The target is the DUF3862 domain-containing protein from Clostridium estertheticum.

Target sequence: MTKAKFTEIQNGMNYEEVTKIIGGPGEVLSESGTKGDAYYTVMYQYEGIGSMGANSNLMFQGNKLMNKAQLGLK

Starting minibinder sequence: QEEEEEKEVKKFMKDFMKAFQEAMKKGSKEALRKLLERVVEFVKKISGAEEVEVVAPLPDGSEARRFTFRPSGFSSPRVATTLRQLLENVLQAQ

In silico complex, binder last:
């Protein structure tokens, strides 16, 4: 994950769209509910390019991105 | 020490995700407000920070609320990113 890719990712995108931008799957940090349900909630973490330990988190609900956060991306 | 931080955060994350999902399903702003308080207290506990600052836009684009986030007690960048996101998610959902 780069800063440019992180910036391109927008709330409301689904996991498939986000995965195409990033170029790979995320690691599931935590989830609640059943996949496919409107309130299925999952948080993914991605290794980043940049400072040591650069990373980002993306949280989806109902397969729509709700919010994103990052540290150290370039 | 970093491993211990990640274990504590992972345990809290399990409870957070369930509570957040239930609050959103019910549309309960009270449950979200209580969850925000729990997240703030957890961040203060694990990091030693007195305040947590998060800037989240309102639906109209204005700023809603600020919490001071100072990752001075965190050893893991991944923990810092996760805790920031927990705060932002709940704040944005209100």
């Amino acid at each position: 994950m780069t800063k440019a890719k992180f910036t391109e990712i927008q709330n409301g995108m689904n996991y498939e769209e986000v995965t195409k931008i990033i170029g790979g799957p995320g690691e599931v940090l935590s989830e609640s509910g059943t996949k496919g349900d409107a309130y299925y909630t999952v948080m993914y973490q991605y290794e980043g390019i940049g400072s040591m330990g650069a990373n980002s988190n993306l949280m989806f609900q109902g397969n729509k991105l709700m919010n994103k956060a990052q540290l150290g991306l370039k | 020490q970093e491993e211990e931080e990640e274990k504590e955060v992972k345990k809290f994350m399990k409870d957070f995700m369930k509570a957040f999902q239930e609050a959103m399903k019910k549309g309960s702003k009270e449950a979200l407000r209580k969850l925000l308080e729990r997240v703030v207290e957890f961040v203060k506990k694990i990091s030693g920070a007195e305040e947590v600052e998060v800037v989240a836009p309102l639906p109209d684009g204005s700023e809603a609320r600020r919490f001071t986030f100072r990752p001075s007690g965190f050893s893991s960048p991944r923990v810092a990113t996760t805790l920031r996101q927990l705060l932002e998610n709940v704040l944005q959902a209100q």

Every structure and binding outcome here is a prediction from a modelled interface, not a measurement.

## Design 1: position 20

After editing binder phenylalanine 20 to methionine, predicted binding is worse than that of the starting design. On helix 1, Phe20 rests against the target's Met59 and Met66, whereas methionine reaches only Met59. A flexible chain probably fills this hydrophobic space less well than a broad ring.

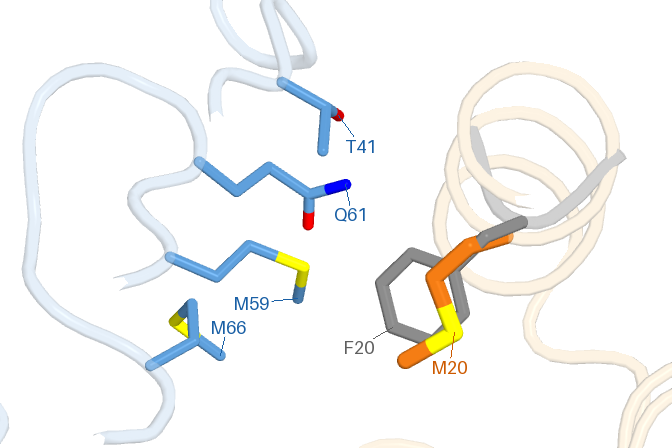
Phenylalanine 20 to methionine near target Met59 and Met66, with the old side chain gray, the new one orange and target residues blue. These views use one predicted model apiece and draw its polar contacts as dashes; the text counts only contacts that most of the models share.

## Design 2: positions 81 and 84

For threonine 81 to asparagine with arginine 84 to threonine, predicted binding deteriorates. On helix 3, Thr81 hydrogen-bonds to target Asn55 and nestles against Ser56, Asn57, Ala69 and Gln70. Asparagine instead bonds to the backbone of target Gly53, and both new side chains touch target Leu71. Arg84 only grazed the target, but either edit could be responsible.

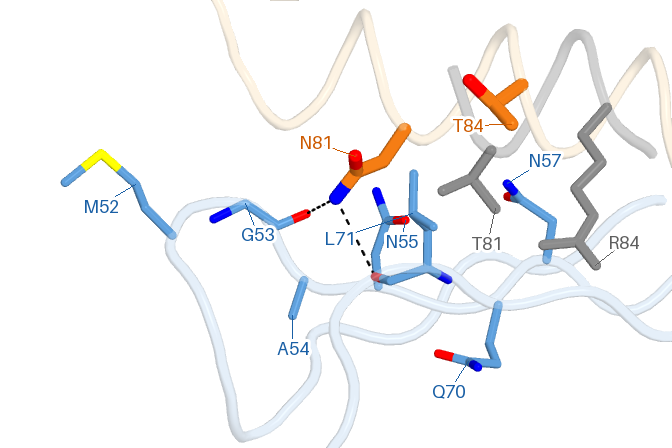
Threonine 81 to asparagine and arginine 84 to threonine, near target Gly53, Asn55 and Leu71.

## Design 3: positions 18 and 20

When lysine 18 to proline and phenylalanine 20 to methionine are applied, contact with the target should weaken. Met20 again misses target Met66, while position 18 skims target Ser32 either way. Binder Met17 loses target Glu31, Val42 and Met59. Proline may distort helix 1, though Met20 is already unfavorable alone.

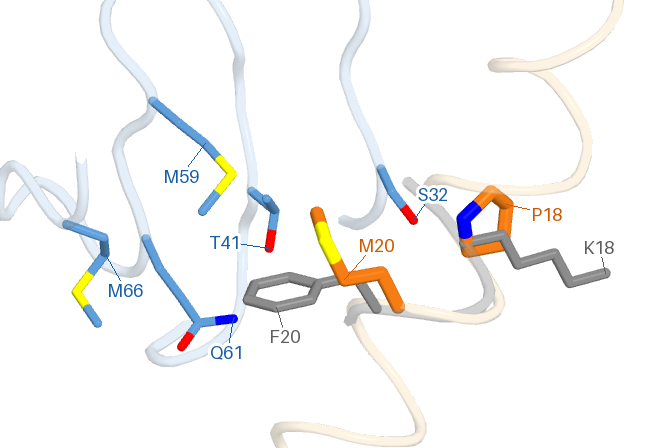
Lysine 18 to proline and phenylalanine 20 to methionine, near target Ser32, Met59 and Met66.

## Design 4: position 81

With threonine 81 changed to phenylalanine, predicted binding falls. The ring lies against target Ala69, Gln70 and Leu71, giving up the Asn55 hydrogen bond and the contacts with Ser56 and Asn57. A large, rigid hydrophobe seems poorly suited to this mostly polar patch.

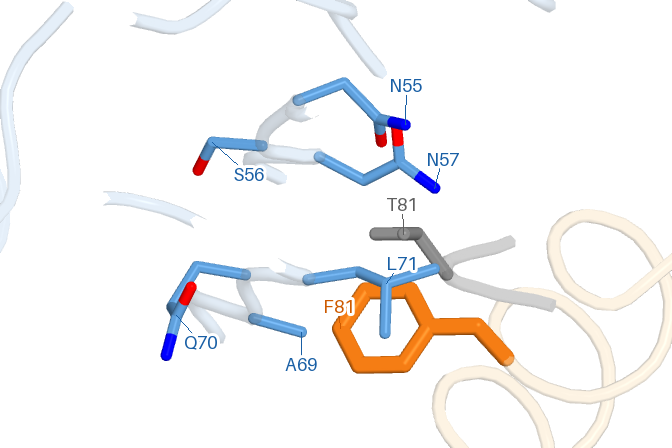
Threonine 81 to phenylalanine, near target Asn55, Ala69, Gln70 and Leu71.

## Design 5: positions 80 and 81

Under the edits alanine 80 to tyrosine and threonine 81 to glutamine, the predicted interaction is essentially undisturbed. Tyr80 finds no lasting partner, and Gln81 keeps only target Gln70. Elsewhere, binder Gln85 gains a hydrogen bond to target Asn67, but so it does in design 4. The contacts do not explain the difference, though they suggest Thr81's hydrogen bond is not indispensable.

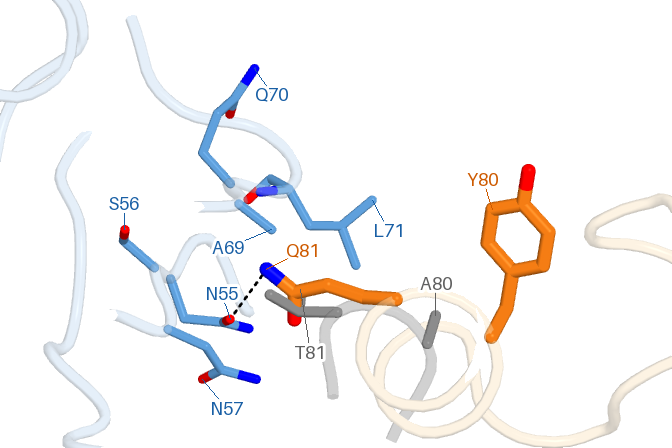
Alanine 80 to tyrosine and threonine 81 to glutamine, near target Asn55, Gln70 and Leu71.

## Design 6: position 21

Changing glutamine 21 to aspartate is expected to weaken the complex greatly. From helix 1, Gln21 hydrogen-bonds to the side chain of target Ser32 and the backbones of Ser32 and Tyr39. With aspartate, no reliable bound arrangement emerges, so any explanation is tentative. Aspartate is shorter, cannot donate hydrogen bonds, and may bury an unpaired negative charge.

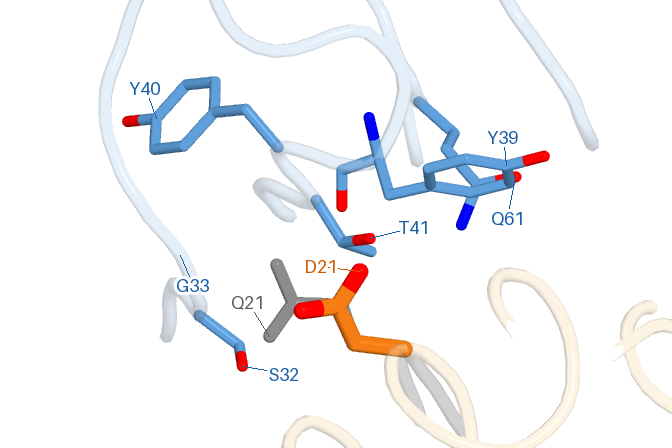
Glutamine 21 to aspartate, near target Ser32 and Tyr39.

## Design 7: positions 21 and 24

After glutamine 21 to isoleucine and methionine 24 to glutamine, predicted binding is on par with the best design so far, still the starting one. Ile21 replaces hydrogen bonds with packing against target Ser32, Tyr39 and Thr41. Gln24 keeps methionine's contact with target Tyr39 and now hydrogen-bonds to Gln61, while binder Arg78 gains a salt bridge to target Glu27. These gains may offset the loss, so position 21 need not always be polar.

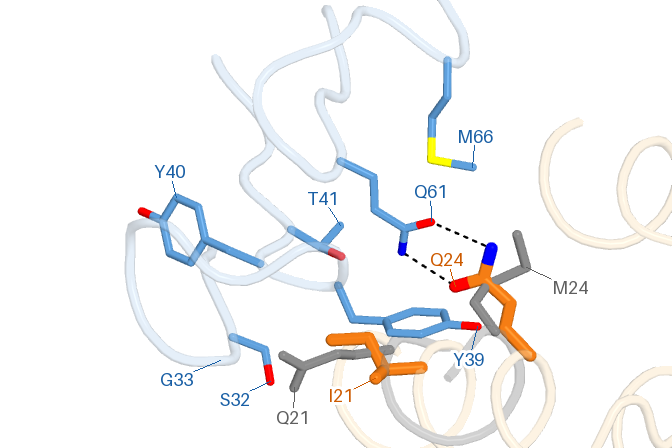
Glutamine 21 to isoleucine and methionine 24 to glutamine, near target Ser32, Tyr39 and Gln61.

## Design 8: position 84

For arginine 84 to tyrosine, predicted binding remains about the same. Arginine brushes target Gln70, and tyrosine brushes target Ala69. With so little contact, neither a charge nor a ring appears to contribute much.

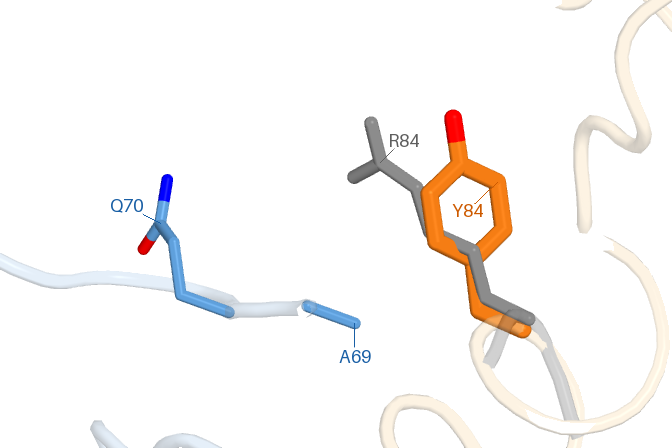
Arginine 84 to tyrosine, near target Ala69 and Gln70.

## Design 9: positions 13 and 82

When methionine 13 to leucine and threonine 82 to isoleucine are applied, contact with the target should strengthen. On helix 1, Leu13 retains target Ser30 and Met43 and adds Leu29. On helix 3, Ile82 trades threonine's hydrogen bond to target Asn57 for contact with that same Leu29. Covering this hydrophobic strand residue from both helices plausibly helps, although neither edit can take sole credit. Both are carried forward in the new best design so far.

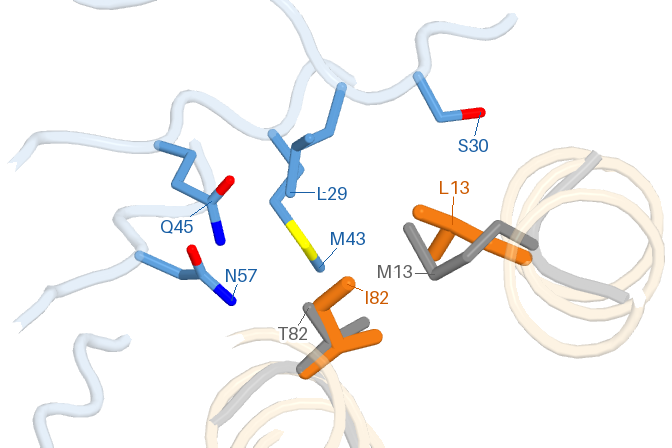
Methionine 13 to leucine and threonine 82 to isoleucine, near target Leu29, Met43 and Asn57.

## Design 10: positions 85 and 88

With glutamine 85 to tyrosine and glutamate 88 to histidine in place, predicted binding falls sharply. Gln85, on helix 3, lies among target Met43, Asn57, Leu58, Lys68 and Ala69 and bonds to the Asn67 backbone. Tyrosine leaves Asn57 and Leu58 but adds a bond to the target's Met59 backbone. Position 88 stays marginal, though it loses its negative charge near target Lys68. Crowding by the ring is possible, but the contacts do not account for so large a drop.

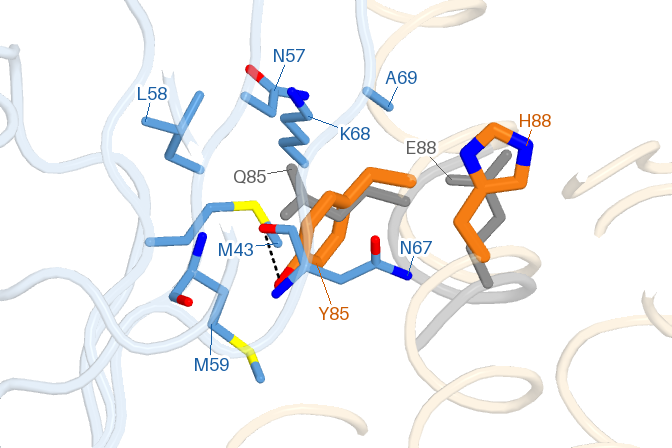
Glutamine 85 to tyrosine and glutamate 88 to histidine, near target Asn57, Met59 and Asn67.

## Design 11: position 18

The edit lysine 18 to valine leaves the predicted interaction much as it was. Both side chains only skim target Ser32, so the lysine's charge seems unimportant at this edge of the interface.

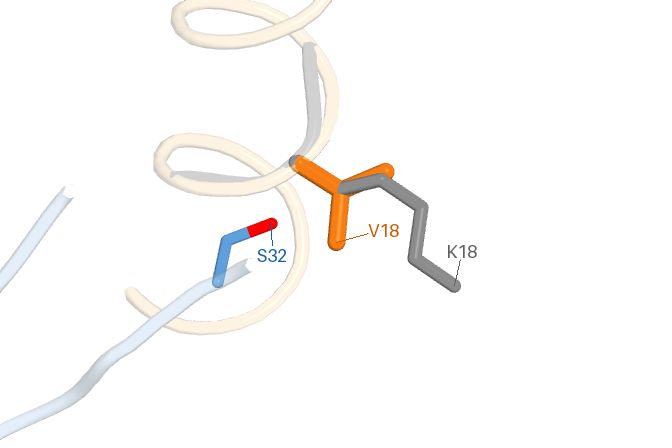
Lysine 18 to valine, near target Ser32.

## Design 12: positions 82 and 89

Isoleucine 82 to phenylalanine with asparagine 89 to isoleucine is expected to leave the complex about as stable. Phe82 exchanges target Leu29 for Met43, and Ile89 keeps target Met59 while adding Asn67. Binder Gln21 loses hydrogen bonds to target Ser32 and Tyr39, so gains and losses may cancel.

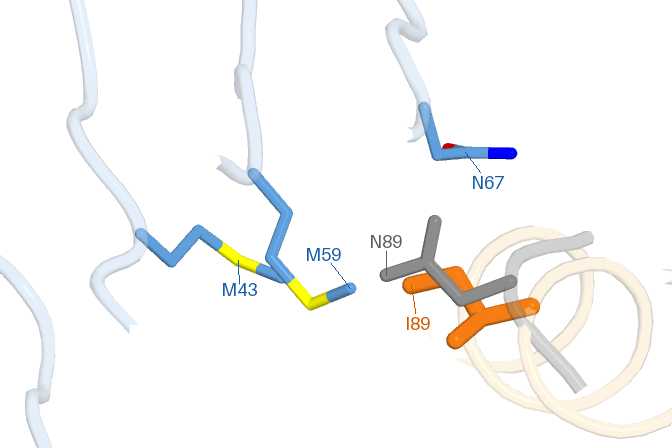
Asparagine 89 to isoleucine, near target Met59 and Asn67.

## Design 13: position 92

After glutamine 92 to leucine, predicted binding matches that of the best design so far. Near the end of helix 3, leucine still touches target Asn67 but cannot keep glutamine's hydrogen bonds to it or to the Met66 backbone. Binder Gln85 and Glu88 form new bonds to target Asn67, perhaps compensating.

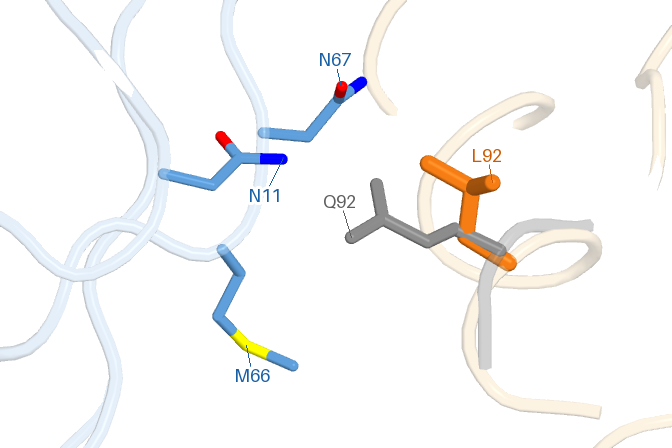
Glutamine 92 to leucine, near target Met66 and Asn67.

## Design 14: position 20

For phenylalanine 20 to leucine, predicted binding deteriorates. Like methionine, leucine holds target Met59 and loses Met66. Both replacements are hydrophobic, which suggests that the ring's size or shape matters as well.

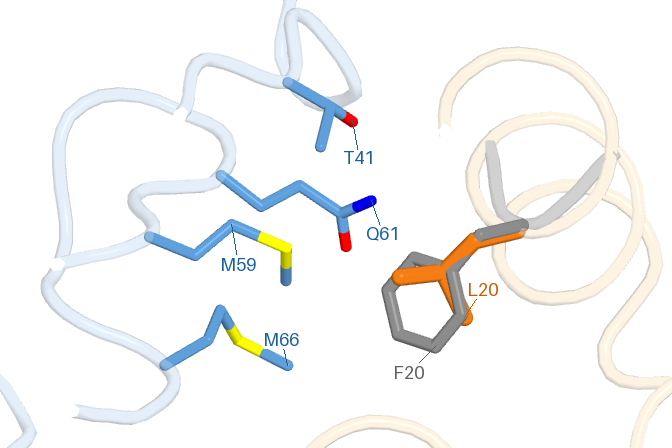
Phenylalanine 20 to leucine, near target Met59 and Met66.

## Design 15: position 85

When glutamine 85 to asparagine is applied, contact with the target should strengthen. The shorter side chain releases target Leu58 and Lys68 but hydrogen-bonds to the side chains of Asn57 and Asn67 and to the Asn57 backbone. A compact amide, both donor and acceptor, seems well matched to these asparagines. Binder Ile82 also gains target Met43, and binder Glu88 bonds to target Asn67. Binder Phe20 loses target Met66, so that contact alone may not explain the ring's value. Asn85 joins the best design so far.

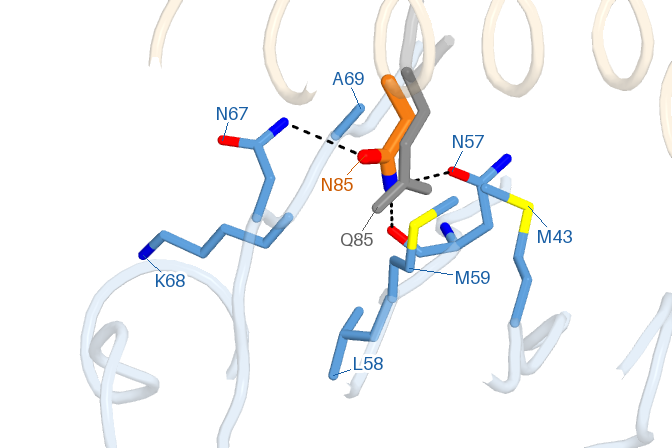
Glutamine 85 to asparagine, near target Met43, Asn57 and Asn67.

## Design 16: position 14

With lysine 14 changed to tyrosine, predicted binding stays level. Either residue makes only glancing contact with target Ser30, so the ring apparently finds little surface to cover.

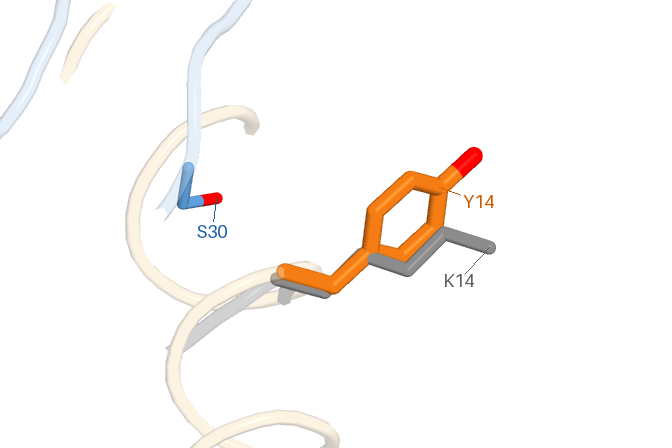
Lysine 14 to tyrosine, near target Ser30.

## Design 17: positions 17 and 78

Due to methionine 17 to serine and arginine 78 to tryptophan, the predicted interaction is severely undermined. Met17 spreads across target Ser30, Thr41, Val42 and Met59, while serine offers only a hydrogen bond to Ser30. Arg78 leans on target Gln45 and Asn55, which tryptophan hardly reaches. A cavity under helix 1 is a likely cost, but the edits' shares cannot be separated.

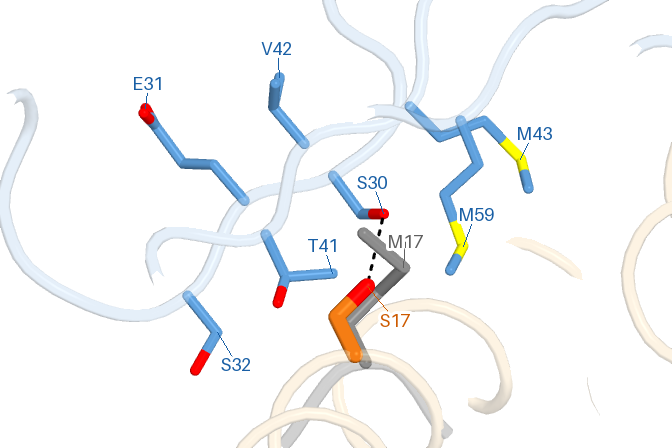
Methionine 17 to serine, near target Ser30, Thr41, Val42 and Met59.

## Design 18: position 89

Changing asparagine 89 to threonine is expected to strengthen the complex. Asn89, on helix 3, rests on target Met59, whereas threonine only brushes Met59 and Asn67. Binder Met17 regains target Glu31, and binder Phe20 moves from target Met59 to Thr41. A small residue may let the helices settle, but the contacts give no clear reason. The edit is kept.

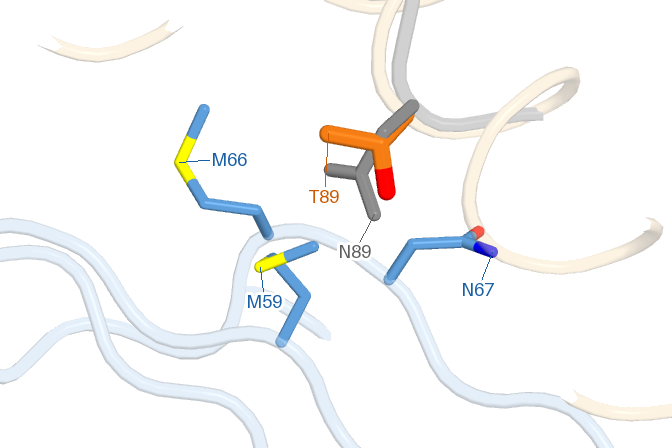
Asparagine 89 to threonine, near target Met59 and Asn67.

## What the target wants

The best design overall is design 18, which carries Leu13, Ile82, Asn85 and Thr89 and is predicted to bind far better than the start, with a confidently modelled interface.

Final sequence: QEEEEEKEVKKFLKDFMKAFQEAMKKGSKEALRKLLERVVEFVKKISGAEEVEVVAPLPDGSEARRFTFRPSGFSSPRVATILRNLLETVLQAQ

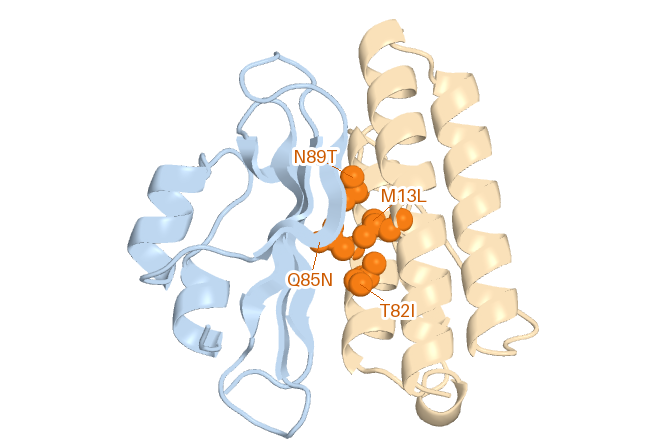
The final complex, with the target pale blue, the binder pale orange and the side chains that differ from the start as orange spheres.

The predictions favor hydrophobic cover for the target's strands around Leu29, Met43 and Met59, supplied by binder Leu13 and Ile82 together, a long Met17 and an aromatic ring at 20. They favor compact polar residues facing target Asn55, Asn57 and Asn67: threonine at binder position 81, asparagine at 85 and threonine at 89. Binder Gln21 anchors helix 1 at target Ser32 and Tyr39, although isoleucine is tolerated alongside Gln24. Binder positions 14, 18, 84 and 92 each accept a quite different side chain.

The predictions argue against aspartate at binder position 21, methionine or leucine at 20, and phenylalanine at 81. They also disfavor Asn81 with Thr84, Pro18 with Met20, and especially Tyr85 with His88 and Ser17 with Trp78, though each is judged only as a pair.